# Editing a nanobody against Bacillus subtilis EndoA

Target, the endoribonuclease EndoA: MIVKRGDVYFADLSPVVGSEQGGVRPVLVIQNDIGNRFSPTAIVAAITAQIQKAKLPTHVEIDAKRYGFERDSVILLEQIRTIDKQRLTDKITHLDDEMMDKVDEALQISLALIDF

Starting nanobody (VHH): EVQLLESGGGEVQPGGSLRLSCAASGFTVSSFPMSWYRQAPGKQREWVSTIFVNGIIDYAESVKGRFTISRDNAKNTLYLQMSSLRAEDTAVYYCATLEFLYRDSRWRIEKYWGQGTLVTVKP

Modelled complex:
């Protein structure tokens, strides 16, 4: 399986503990493409349809109609996880460069690489 | 009801070209990811290409530079333009789509397949 940074896959994130985002859900691949090519694991961010939560600078909105989602959704760049590629099933979409620019900024904020 | 009807298959010489069509009904081709798959005799079905809702296109390495996926929203039809055909391209070609759903607070995928169209590249 060859995955690319910016791919959105369907994945089973169970089991989880506490406030971790779990269950079968879309995830965004955020790992660099060298890692994606050579590693058995990927680094992903969880996606949720529960958009009424308090907005954080680590959240990036997904327009449902633009990407073929049934509900507007949010990428949670504070809910990042390393998973085995075997957890990835169907590729839902690939985010364009405009969206990945927003993801990149949210990641830097989430990891304290820039000030917010 | 979702239906996918492939056409355009046939016999072709090596190096030749062929255009496959997939007429869709029950949904709008621009609203779902649309894919081509193929299955050679005795082989597993393999992915060929996808055009996503946002217009981004992806190809299998074995077909890059030779095949072009496209959609015509007015005709509600997916196409696969094949060129520089080789014997290893001989297969039944399937049109497919994926519906990505959120129901009862659960994510779900429903897949839909056409019946396929045979492409034979002569030795």
């Amino acid at each position: 399986m060859i995955v690319k940074r910016g791919d959105v896959y369907f994945a089973d994130l169970s089991p989880v503990v506490g406030s971790e985002q779990g269950g079968v859900r879309p995830v965004l691949v955020i790992q660099n493409d060298i890692g994606n090519r050579f590693s058995p694991t990927a680094i992903v961010a969880a996606i949720t349809a529960q958009i009424q939560k308090a907005k954080l600078p680590t959240h990036v909105e997904i327009d449902a109609k633009r990407y073929g989602f049934e509900r507007d959704s949010v990428i949670l760049l504070e809910q990042i996880r390393t998973i085995d590629k075997q957890r990835l099933t169907d590729k839902i979409t690939h985010l364009d460069d405009e969206m990945m620019d927003k993801v990149d900024e949210a990641l830097q904020i989430s990891l304290a690489l820039i000030d917010f | 009801e979702v239906q996918l009807l492939e056409s355009g298959g046939g016999e072709v010489q090596p190096g030749g070209s062929l255009r496959l069509s997939c007429a869709a009904s029950g949904f709008t081709v621009s609203s779902f990811p649309m894919s081509w798959y193929r299955q050679a005799p005795g082989k597993q079905r393999e992915w060929v290409s996808t055009i996503f809702v946002n217009g981004i296109i992806d190809y299998a390495e074995s077909v890059k530079g030779r095949f072009t996926i496209s959609r015509d929203n007015a005709k509600n039809t997916l196409y696969l333009q094949m060129s520089s055909l080789r014997a290893e391209d001989t297969a039944v070609y399937y049109c497919a789509t994926l519906e990505f759903l959120y129901r009862d607070s659960r994510w779900r995928i429903e897949k839909y397949w056409g019946q396929g169209t045979l492409v034979t590249v002569k030795p």

The site on EndoA combined a hydrophobic patch (F10, P26, F69, I92) with charged neighbors (E70, D90, K91). The binder's CDR3 covered the patch, while its CDR2 lay against target residues R66 to G68 and the stretch from K91 to D96. Numbering is sequential along each chain and follows no antibody scheme.

Nothing here was measured: the structures were predicted, and each edit's effect was inferred from a computed assessment of the interface. Each mutant was compared with its parent, the best design up to that point.

## V53S/I56G/D58Y/R103H

The predicted effect of V53S/I56G/D58Y/R103H was strongly negative. The mutant could not be placed reliably on EndoA. In the parent, binder D58 and R103 formed salt bridges with target K91 and E70, while binder V53 and I56 supplied packing. Removing so much at once plausibly undid the interface, but no single edit could be blamed.

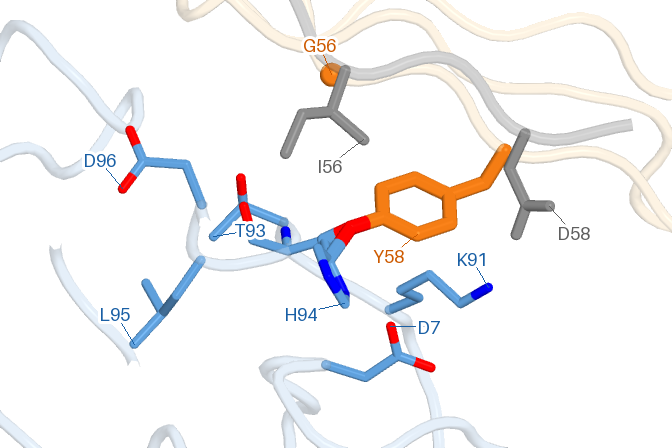
D58Y and I56G near target K91, H94 and D96, with old side chains gray, new ones orange and target residues blue. These views use one predicted model apiece and draw its polar contacts as dashes; a bond that most other predictions lack is treated as absent in the text.

## V53A

V53A was predicted to be neutral and was not kept. Valine had rested against target Y67 and G68, whereas alanine only grazed that segment, suggesting that the extra methyl groups contributed little.

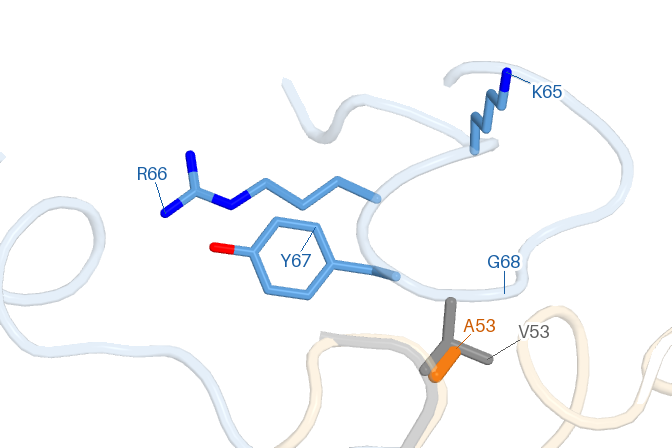
V53A beside target R66, Y67 and G68.

## F100L

F100L had a positive predicted effect, and this mutant became the parent. Leucine touched the same target residues as phenylalanine: F10, P26, F69 and I92. The contacts therefore did not explain the gain, though a smaller, more flexible hydrophobic side chain may have fitted the patch more comfortably.

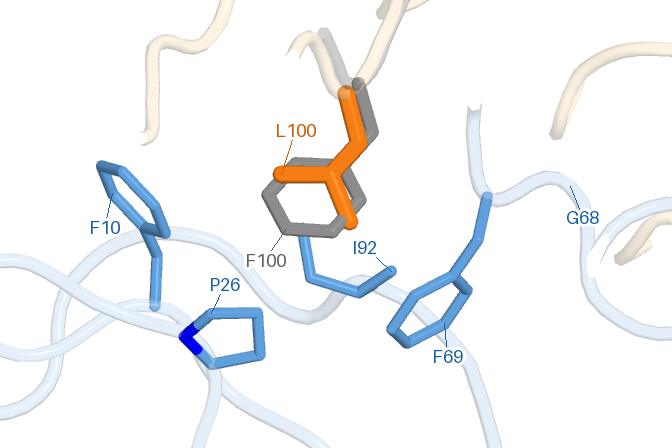
F100L among target F10, P26, F69 and I92.

## V53A/D58E/R106K/W107F

For V53A/D58E/R106K/W107F the predicted effect was positive, and all four edits were carried forward. Binder A53 retained contact with target Y67. The longer E58 kept the salt bridge to target K91, despite sitting near the like-charged target D7, and binder position 106 made no stable contact before or after.

Binder F107 still lay against target F10, R25, P26, T48 and A49, but gave up V24 and F69. Elsewhere, binder L100 gained a backbone hydrogen bond with target E70. The benefit could not be assigned to any one edit.

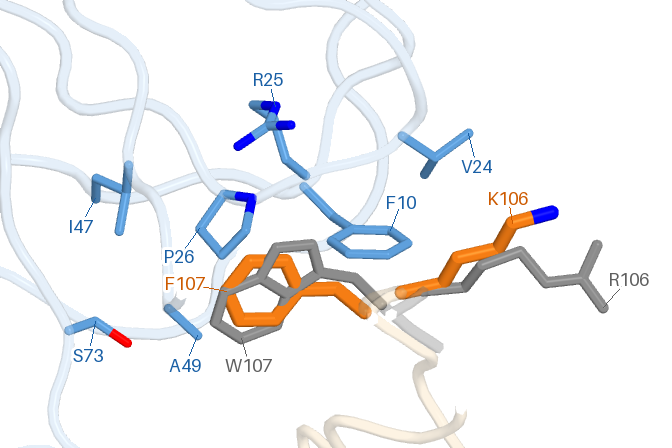
W107F and R106K, with target F10, R25, P26 and A49.

## S105G

S105G made no appreciable predicted difference, so the parent stayed. Both serine and glycine merely brushed target Q50, and the hydroxyl appeared dispensable.

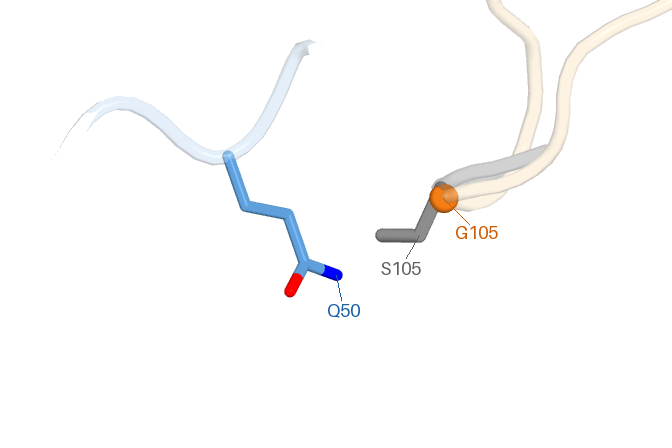
S105G near target Q50.

## P33F/I56H/L101Y/K111N

Together, P33F/I56H/L101Y/K111N had a large negative predicted effect. The binder's new F33 and Y101 rings packed against target I92 and E70, respectively, but H56 no longer reached target D96, and N111 lost the salt bridge to target D90. Backbone hydrogen bonds from binder N54 to target R66 and from binder L100 to target E70 also disappeared. The added packing apparently could not make up for these losses.

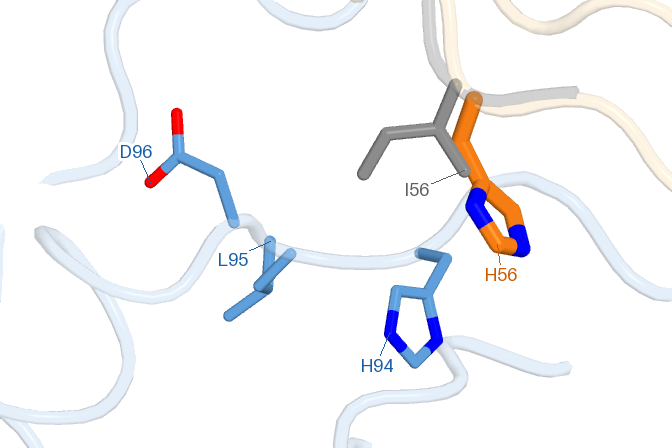
I56H beside target H94, L95 and D96.

## F52Q/A53Y/N54K/E58Q

The prediction for F52Q/A53Y/N54K/E58Q was strongly negative. New polar contacts did form: binder Q52 and Y53 hydrogen-bonded to target T93 and R66, respectively, and binder K54 paired with target D96 and E98. However, the binder lost F52's packing against target K91 and I92, as well as N54's hydrogen bonds to the target backbone. Its salt bridge to target K91 became a hydrogen bond. The original CDR2 arrangement seemed to be worth more than its replacements.

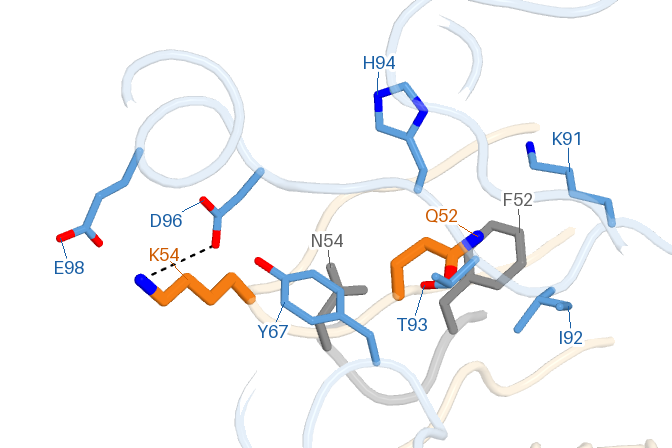
F52Q and N54K with target Y67, I92, T93, D96 and E98.

## R108I

R108I came out neutral in the prediction and was dropped. Either side chain only skimmed target F10. Binder I109 and K111 stopped packing against target D90 at no evident cost, while the salt bridge from K111 remained.

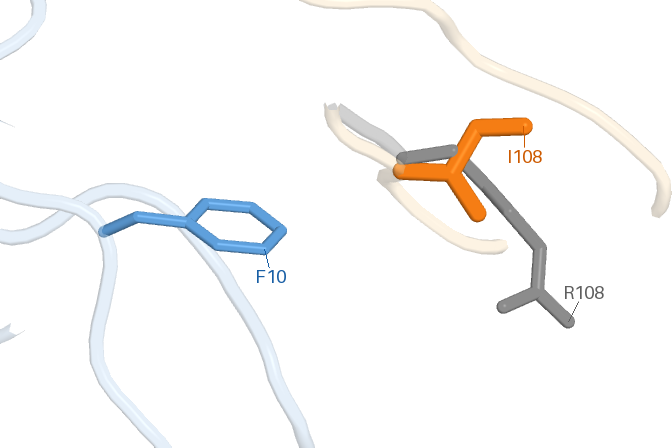
R108I near target F10.

## F107W

The reversion F107W had essentially no predicted effect, and phenylalanine stayed. Tryptophan regained target V24 and F69 while losing T48, so either aromatic ring appeared to cover this surface adequately. This also suggested that W107F alone had not driven the earlier four-edit gain.

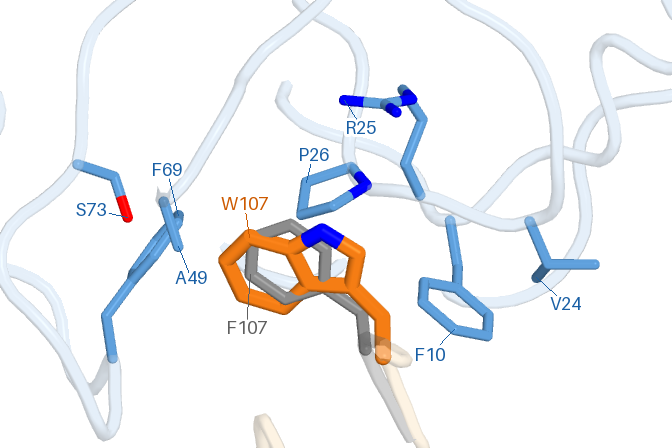
F107W against target F10, V24, R25, P26 and F69.

## P33V

With P33V, the predicted effect was negative. Both residues made only glancing contact with target I92. Binder K111 lost its packing against target D90, but that had been harmless in the R108I mutant, so the contacts offered no clear explanation. Proline's constrained backbone may have helped shape CDR1.

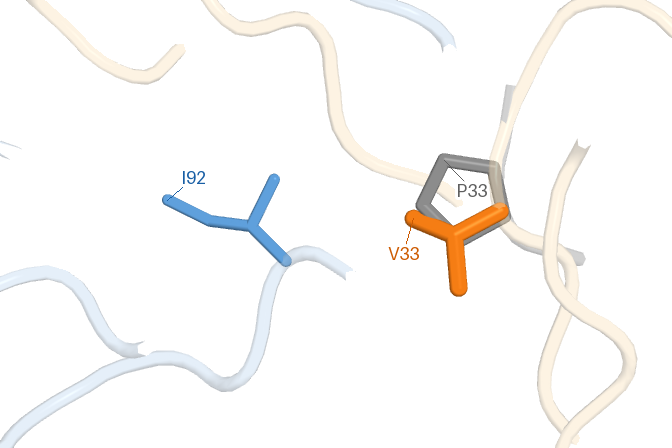
P33V near target I92.

## I56T

I56T left the prediction about level and was not adopted. Threonine, which is beta-branched like isoleucine, preserved the packing against target H94 but lost target D96. That second contact appeared to matter little.

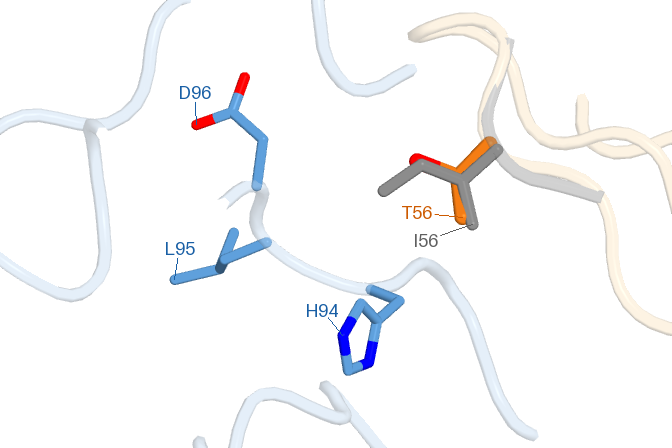
I56T beside target H94, L95 and D96.

## A53V/N54P/I56T/S105G

A negative predicted effect followed A53V/N54P/I56T/S105G. Binder V53 regained target G68, and T56 again lost target D96. Binder P54 still touched target Y67, but lacked asparagine's hydrogen bonds to the backbone of target R66 and H94.

Proline has neither a backbone NH nor a side-chain amide to donate such bonds. Since the exchanges at 53, 56 and 105 had each been neutral alone, N54P was the likeliest cause, although it was not isolated.

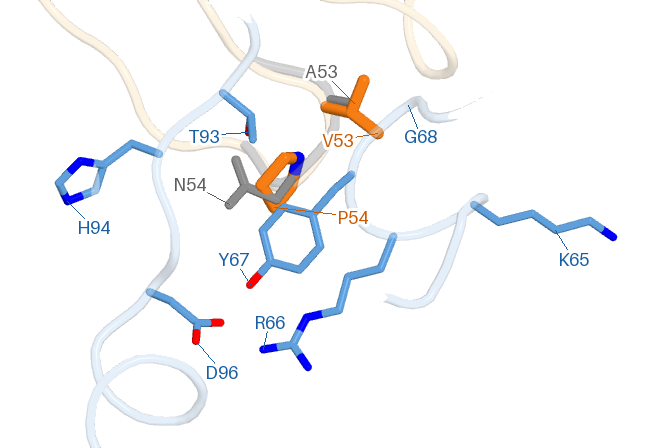
N54P and A53V with target R66, Y67, G68 and H94.

## F52Y/N54P/S105G/K106R

F52Y/N54P/S105G/K106R was predicted to have a strongly negative effect. Proline again removed the hydrogen bonds at binder position 54. Binder Y52 hydrogen-bonded to target K91 but left target I92, and binder A53 lost target Y67. New CDR1 contacts with target G68 suggested a shifted pose, perhaps because CDR2 was disturbed in two places.

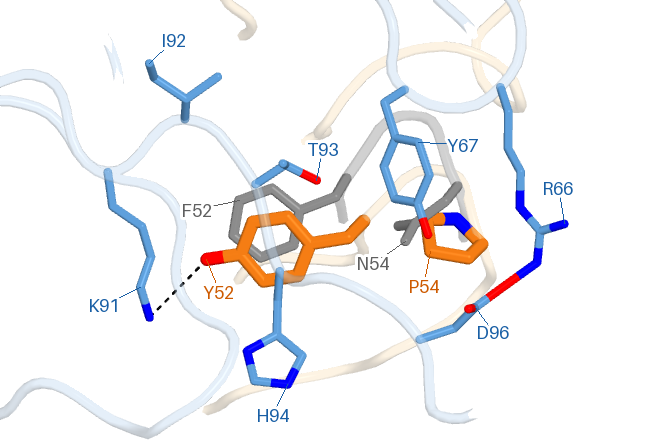
F52Y and N54P with target R66, Y67, K91, I92 and H94.

## S105Q

The predicted effect of S105Q was negligible, leaving the parent in place. Despite its length, glutamine made only the same marginal contact with target Q50. Binder K64 also came near the like-charged target K4, with no evident penalty.

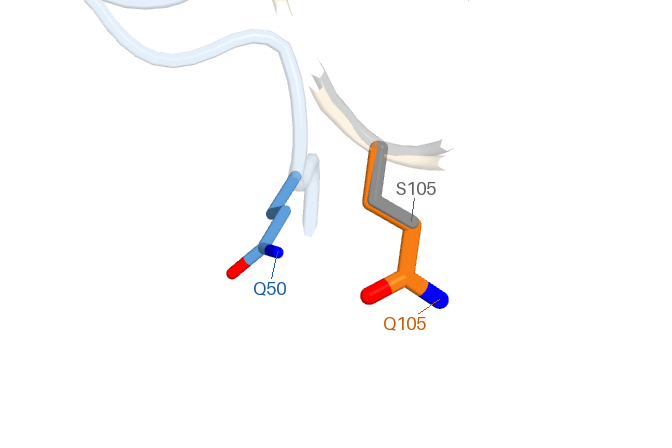
S105Q near target Q50.

## K111S

K111S had a negative predicted effect. Lysine had packed against target D90 and formed a salt bridge with it, whereas the short, uncharged serine made no lasting contact. Because the packing had been expendable in the R108I mutant, the charge pair was probably the important loss.

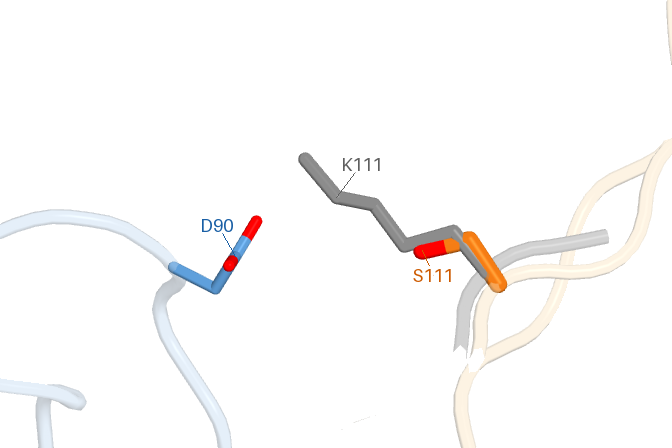
K111S beside target D90.

## S105G/F107W/R108I/E110D

Combined, S105G/F107W/R108I/E110D were neutral in the prediction, and none was retained. Binder W107 covered the hydrophobic surface as before, while the other edited positions had little or no target contact. Binder Y102 gained a hydrogen bond to target Q50, but the binder lost L100's backbone bond to target E70 and some packing against target I92 and D90. These contacts were either minor or offset one another.

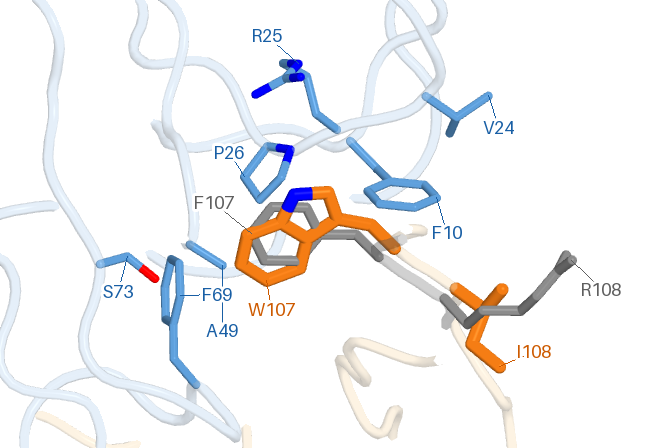
F107W and R108I with target F10, R25, P26 and F69.

## F32W

For F32W the predicted effect was slightly positive, and the edit was kept. Neither ring contacted EndoA consistently, so direct contacts did not explain the small gain. An effect on the binder's own loop packing was possible.

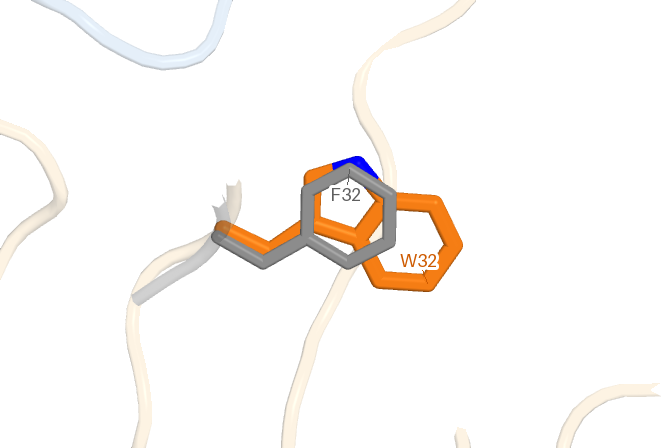
F32W, with no target residue close enough to be drawn.

## I56S/R103Y/F107L/K111N

I56S/R103Y/F107L/K111N produced a large negative predicted effect. No trustworthy pose emerged, so new contacts could not be read. The edits removed the positive charges facing target E70 and D90, the aromatic ring over target F10 and P26, and the isoleucine against target H94. Their separate shares were unknown, though K111S had already pointed to a cost for losing that lysine.

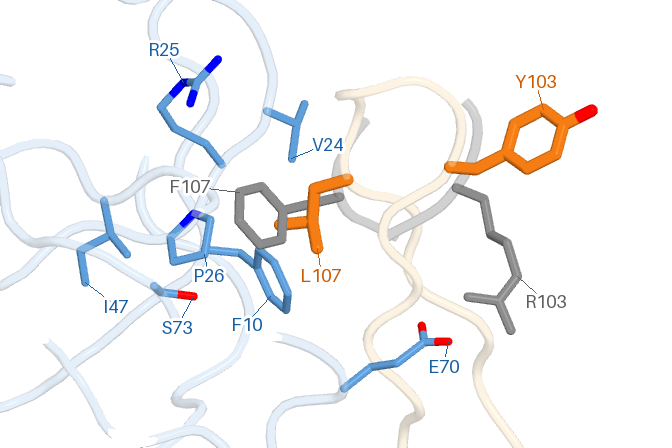
F107L and R103Y with target F10, R25, P26 and E70.

## The resulting design and what EndoA wants

The best design carried F32W/V53A/D58E/F100L/R106K/W107F. It was predicted to be far better than the start, with a confidently modelled interface.

Final sequence: EVQLLESGGGEVQPGGSLRLSCAASGFTVSSWPMSWYRQAPGKQREWVSTIFANGIIEYAESVKGRFTISRDNAKNTLYLQMSSLRAEDTAVYYCATLELLYRDSKFRIEKYWGQGTLVTVKP

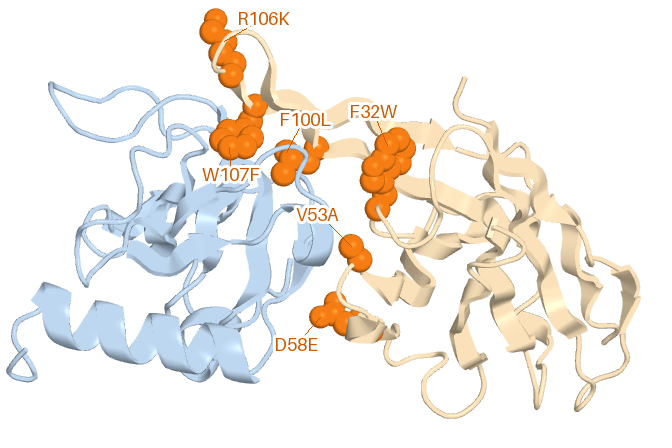
The whole final complex, with EndoA pale blue, the binder pale orange and side chains that differ from the start as orange spheres.

In CDR3, the predictions favored hydrophobic coverage flanked by positive charges. Leucine was preferred to phenylalanine at binder position 100, either phenylalanine or tryptophan served at 107, and the unedited Y102 and I109 added packing. Binder K111 paired with target D90, and binder R103 with target E70, although only the lysine was tested alone.

In CDR2, the favored designs kept phenylalanine at 52 against target K91 to T93, asparagine at 54 bonded to the target backbone, and an acidic residue at 58 facing target K91. The evidence for these came from combined edits and was less certain. Alanine or valine sufficed at binder position 53, and isoleucine or threonine at 56.

Away from the main contacts, binder positions 105 and 108 tolerated the substitutions tried, while CDR1 did better with proline than valine at 33 and slightly better with tryptophan at 32. The predictions argued against proline at 54, against removing the salt bridges, and against trading the existing CDR2 hydrogen bonds for extra bulk or new polar contacts.